Mutating a minibinder against the UPF0125 protein Lisr_0932

Our target was the UPF0125 protein Lisr_0932, from Gammaproteobacteria: MVNVEVVYAAADQKITQIKLCLPDNSTVADALDHSNIYIKQPETKDLALGVFGKQVSLEYVLSSGDRIEIYRPLALDPMERRRKRAGKFA

Our starting point was this 94-residue minibinder: QLTKEELYEQIDILLATEFIMLLILLKKDPEDMKEYLGDLLGRIFDKFSGYDKKQIKKDMRIIFKNRYKRAPKEDRKSFNRLKKYFNEILKMFQ

Predicted structure:
Amino acid sequence: MVNVEVVYAAADQKITQIKLCLPDNSTVADALDHSNIYIKQPETKDLALGVFGKQVSLEYVLSSGDRIEIYRPLALDPMERRRKRAGKFA
Amino acid sequence: QLTKEELYEQIDILLATEFIMLLILLKKDPEDMKEYLGDLLGRIFDKFSGYDKKQIKKDMRIIFKNRYKRAPKEDRKSFNRLKKYFNEILKMFQ
Repeated sequence: MVNVEVVYAAADQKITQIKLCLPDNSTVADALDHSNIYIKQPETKDLALGVFGKQVSLEYVLSSGDRIEIYRPLALDPMERRRKRAGKFA
Repeated sequence: QLTKEELYEQIDILLATEFIMLLILLKKDPEDMKEYLGDLLGRIFDKFSGYDKKQIKKDMRIIFKNRYKRAPKEDRKSFNRLKKYFNEILKMFQ
């Protein structure tokens, strides 16, 4: 068995953290399925995934202690981010 | 109110979900990365405004150090650059 977790931080910094115990050789896909994260946080569907800051595929085989990170989609265009910050402080 | 351990874990998760974006921005435009990081850290301090700011800063430094230790070999140079900017920006909060 491997002990892992799935984490997501929404734009308002609300945290979803789901701890799982899965069979040996379970993958990222298995963890996402068992977590029900797509039901709990539908916006997470098809988002980029990583383990400790390294982007991984659904086929990545988990080790105990792995934290699967779901990354918010962020605009890479500086002007779009500045518009969002201005709206926040306006 | 969160315990010290719970506070650390929440800050850890907030920073953890941002490291890949910070690395992307660092490679693309370091000045934009600094602005993004400053905004991110400021929002974390606002979220936990009822807690000791010195403790939050200490936790953030530990979290970043642990991320550097776990960084893939191909990203370690970029993480080291990010660590320098992170420490510089963090000093500005007080």

The site ran from the target's strands (V7, A9, I15, R67, E69), across loops carrying F52, Y71 and R72, to a positively charged helix (R81, R82, R85). The binder's first helix lay against the strands, its second faced the charged helix, and its third reached F52. All structures and changes in binding here were predicted, and none was measured. Each mutant was compared with the parent sequence, the best design up to that point.

Mutant 1. Introduced into the parent sequence, T17S+E74L impaired predicted binding. T17, in the first helix, had packed against target A9; serine instead hydrogen-bonded to the backbone of target A9 and R72. Position 74 made no lasting contact either way. Losing threonine's methyl group may have hurt, but the mutations were not separated here.

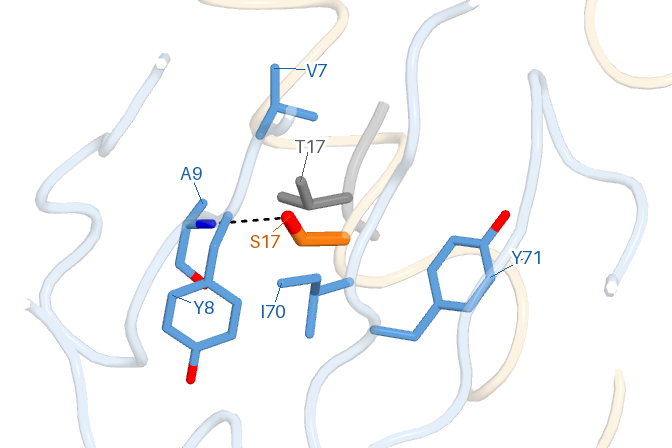
T17S is shown near target V7, A9 and Y71, with the old side chain gray, the new one orange and target residues blue. Only one of the repeated predictions is pictured each time, with dashes for its possible hydrogen bonds; the text goes by what most predictions agree on, which may be fewer bonds.

Mutant 2. The model's verdict on Y36E was weaker binding. Y36, in the second helix, had rested against target R81. Glutamate kept that contact and formed salt bridges with target R81 and R85, while binder L25 lost R81. Exposed charge pairs perhaps could not replace an aromatic ring.

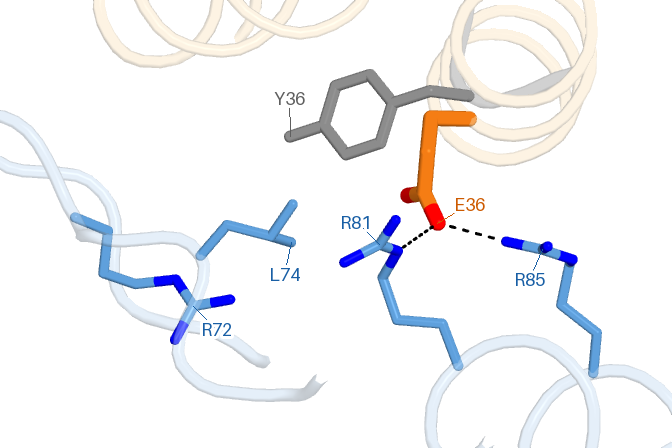
Y36E is shown with target R72, R81 and R85.

Mutant 3. With D12F+E35A applied, expected binding fell sharply, and no reliable bound arrangement emerged. Binder D12 had paired with target R67, and binder E35 with target R82 and R85. Neither replacement could form a salt bridge, although we could not tell which loss mattered more.

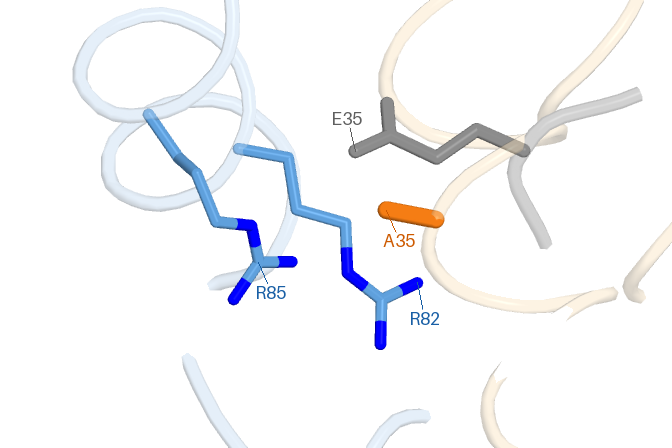
E35A is shown with target R82 and R85.

Mutant 4. K47H+R67V made the modelled binder far less sticky, leaving its placement uncertain. Binder K47 had hydrogen-bonded to the backbone of target Q13. Binder R67, in the third helix, had engaged target F52 and E69 while lying near the target's own R67. Either mutation, or both, could have been responsible.

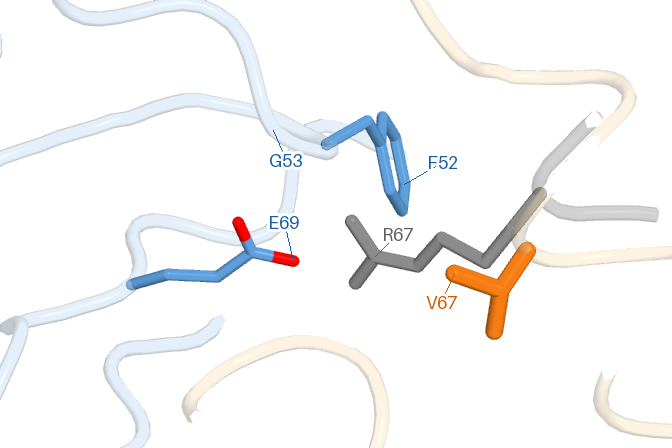
R67V is shown with target F52, G53 and E69.

Mutant 5. Swapping in A16R weakened predicted binding. The first-helix alanine had only grazed target R67, E69 and Y71. Arginine reached target F52 and paired with E69, but binder R67 lost its own bridge to E69. Competition for that glutamate, crowding and repulsion from target R67 were all plausible costs.

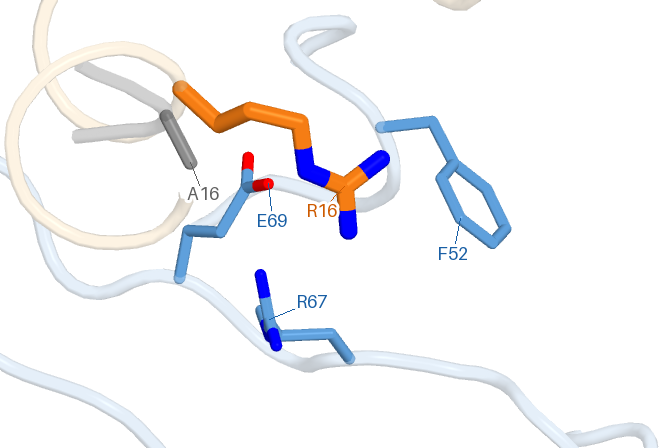
A16R is shown with target F52, R67 and E69.

Mutant 6. For A16I+Y36M, the model returned impaired binding. Isoleucine pressed against target E69, which alanine had hardly reached, while methionine kept little of tyrosine's contact with target R81. The binder shifted, perhaps from added bulk at 16, the missing ring at 36, or both.

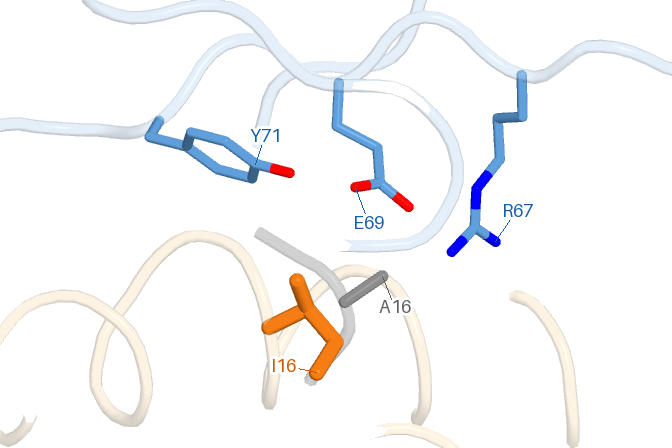
A16I is shown with target R67, E69 and Y71.

Mutant 7. With R70G in place, expected binding was roughly maintained. The third-helix arginine had leaned on target F52, and glycine made no lasting contact, so that interaction apparently contributed little. The parent sequence was retained.

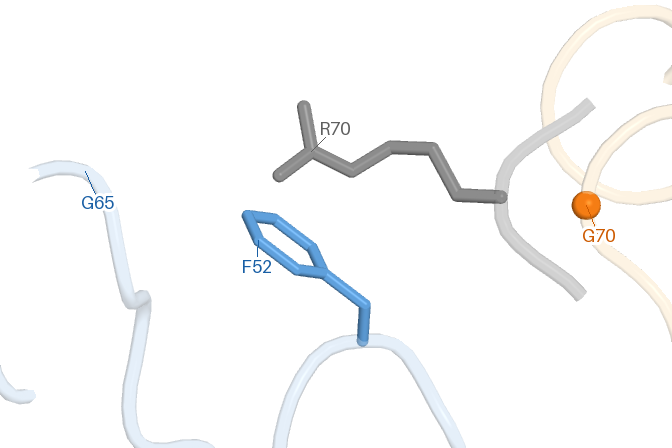
R70G is shown with target F52 and G65.

Mutant 8. L14Q left the binder much less sticky in the prediction. This first-helix leucine had packed against target Q13 and I15; glutamine kept Q13 but lost I15. A polar amide was probably a poor partner for that hydrophobic strand residue.

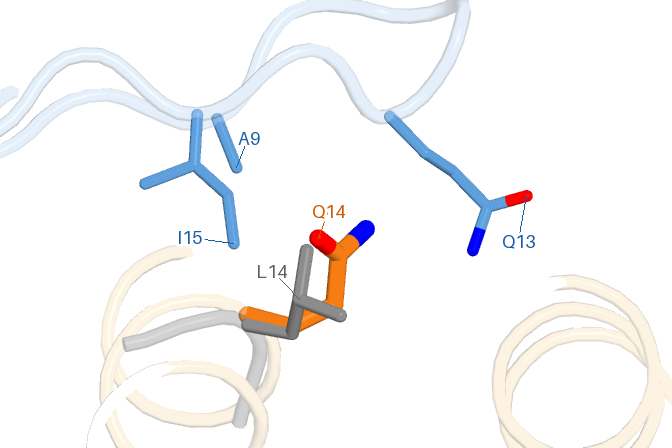
L14Q is shown with target A9, Q13 and I15.

Mutant 9. Putting L25F into the parent sequence lowered predicted binding. Leucine, late in the first helix, had touched target R81, whereas phenylalanine settled against target L74 and P78. These looked like suitable hydrophobic partners, so the contacts did not explain the decline.

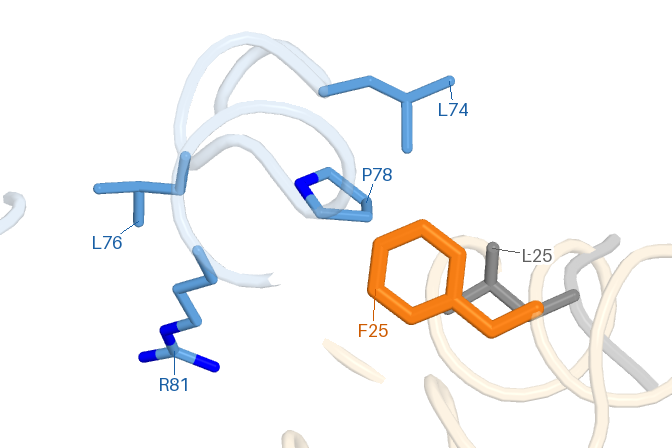
L25F is shown with target L74, P78 and R81.

Mutant 10. The model's answer for I24Q+R67N was improved binding, and this became the parent sequence. Position 24 went from brushing target L76 to brushing L74. Asparagine at 67 gave up arginine's contacts with target F52 and E69, but also removed a positive charge beside target R67. The binder shifted, bringing T17 onto target E69 and R43 onto target Q13. Relieved repulsion may have helped, though the mutations came together.

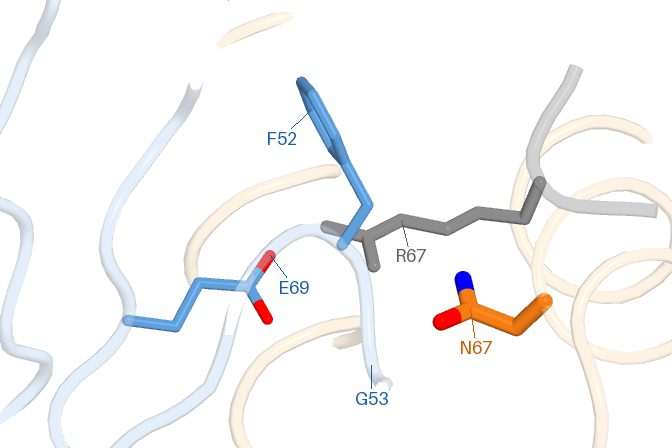
R67N is shown with target F52, G53 and E69.

Mutant 11. With T17S applied alone, expected binding was reduced. In the new parent sequence, threonine had packed against target E69 and Y71; serine merely skimmed target A9 and Y71, and binder R43 lost target A11 and Q13. The methyl group probably filled useful space.

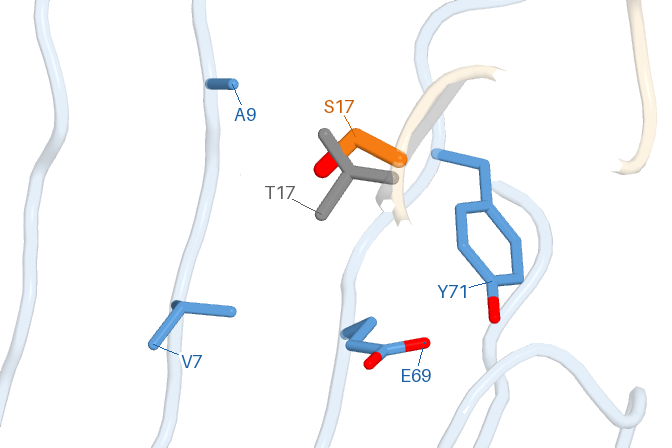
T17S is shown with target A9, E69 and Y71.

Mutant 12. Y68K made the modelled binder stickier and was carried forward. Neither side chain at this third-helix position held a contact with the target. The binder shifted, however: E9 gained a salt bridge with target K19, D32 met target P78, and D39 met target R85, while T17 left target Y71. The effect seemed indirect, and its cause remained unclear.

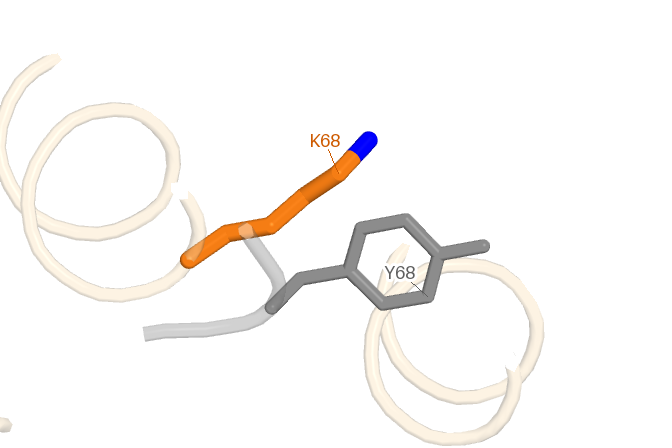
Y68K is shown with no target residue close enough to be drawn.

Mutant 13. Added to this parent sequence, L14I+F19Q impaired predicted binding. Isoleucine kept leucine's contacts with target Q13 and I15. Glutamine just reached target F52 and G53, where phenylalanine had made no lasting contact. Binder E9, T17 and I20 each lost a partner, suggesting a disturbed first helix, though neither mutation could be singled out.

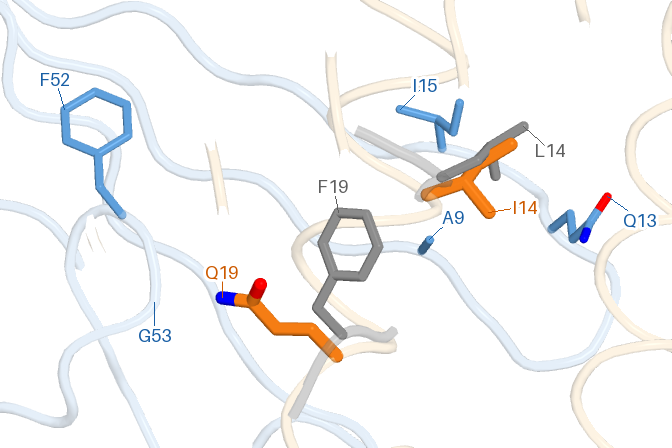
L14I+F19Q is shown with target Q13, I15, F52 and G53.

Mutant 14. For Y36R+R70Y, the model gave far weaker binding and no dependable complex. Binder Y36 had by then been hydrogen-bonding to target R72, and binder R70 had rested on target F52. An arginine facing target R72, R81 and R85 could have been repelled, but the tyrosine at 70 might also have interfered.

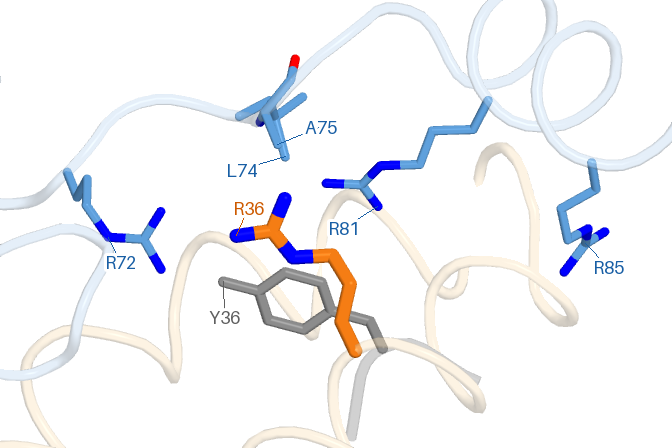
Y36R is shown with target R72, R81 and R85.

Mutant 15. With the reversion N67R, expected binding dropped. In the parent sequence, asparagine had hydrogen-bonded to target R67. Arginine recovered target F52 and E69 but again put like charges together, and binder T17 lost E69. This isolated position 67 and supported a neutral, polar residue over arginine there.

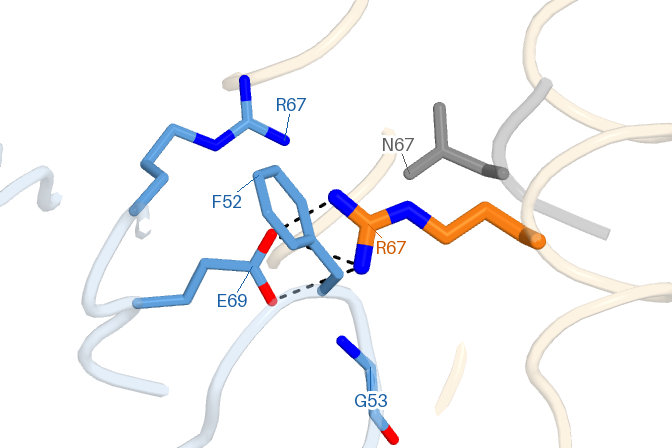
N67R is shown with target F52, R67 and E69.

Mutant 16. A16L+T17V rendered the binder far less sticky in the model. Leucine pushed against target F52 and E69, where alanine had made little contact, and position 17 traded target E69 for Y71. Binder E9, I13 and I20 lost contacts too. Crowding at 16 fitted the earlier mutants, although losing threonine's hydroxyl could have contributed.

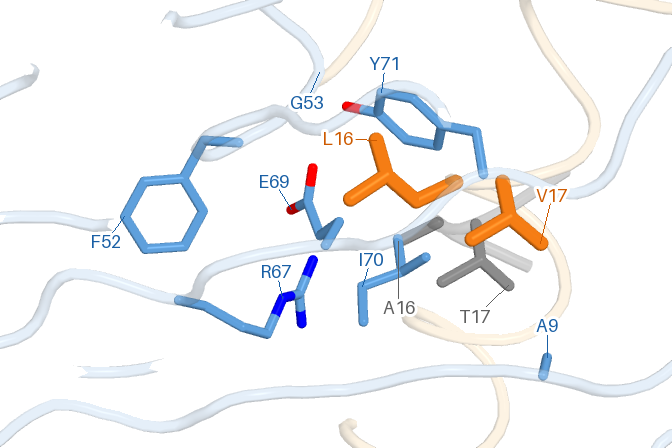
A16L+T17V is shown with target F52, E69 and Y71.

Mutant 17. Swapped into the parent sequence, E9H reduced predicted binding. This first-helix glutamate had formed a salt bridge with target K19 despite lying near target E5; histidine held no contact. The attraction to lysine apparently outweighed the neighbouring repulsion.

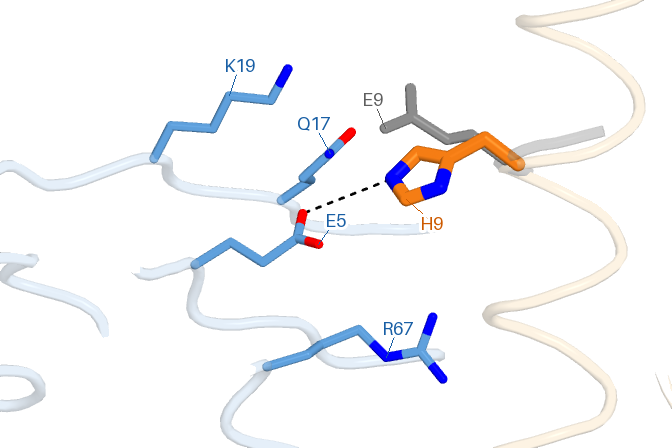
E9H is shown with target E5, Q17 and K19.

The best design was mutant 12, carrying I24Q+R67N+Y68K. It had a confidently modelled interface and was predicted to bind far better than the starting design: QLTKEELYEQIDILLATEFIMLLQLLKKDPEDMKEYLGDLLGRIFDKFSGYDKKQIKKDMRIIFKNNKKRAPKEDRKSFNRLKKYFNEILKMFQ

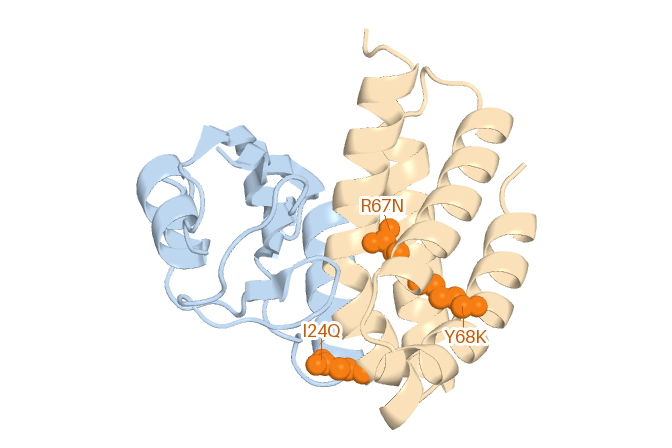
The final complex is shown with the target pale blue, the binder pale orange and the side chains that differ from the start as orange spheres.

So what did this target want? The predictions favored a close-fitting first helix, with leucine at 14 against target I15, threonine at 17 against target E69, and a small alanine at 16. Binder I13, I20 and M21 supplied further hydrophobic packing, although they were never varied.

Around that core, the predictions favored acidic residues facing the target's positive charges: E9 at K19, D12 at R67, E18 at R72, and D32, E35 and D39 along the charged helix. Of these, only E9 was tested alone. Tyrosine was preferred at 36, even over glutamate, and asparagine over arginine at 67. Lysine at 68 helped without a direct contact, while the contribution of Q24 was never isolated.

The changes to avoid, by these predictions, were bulk at 16, serine at 17, glutamine at 14, phenylalanine at 25, and positive charge beside target R67. New contacts alone were a poor guide, since several mutants gained them and were still predicted to bind less well.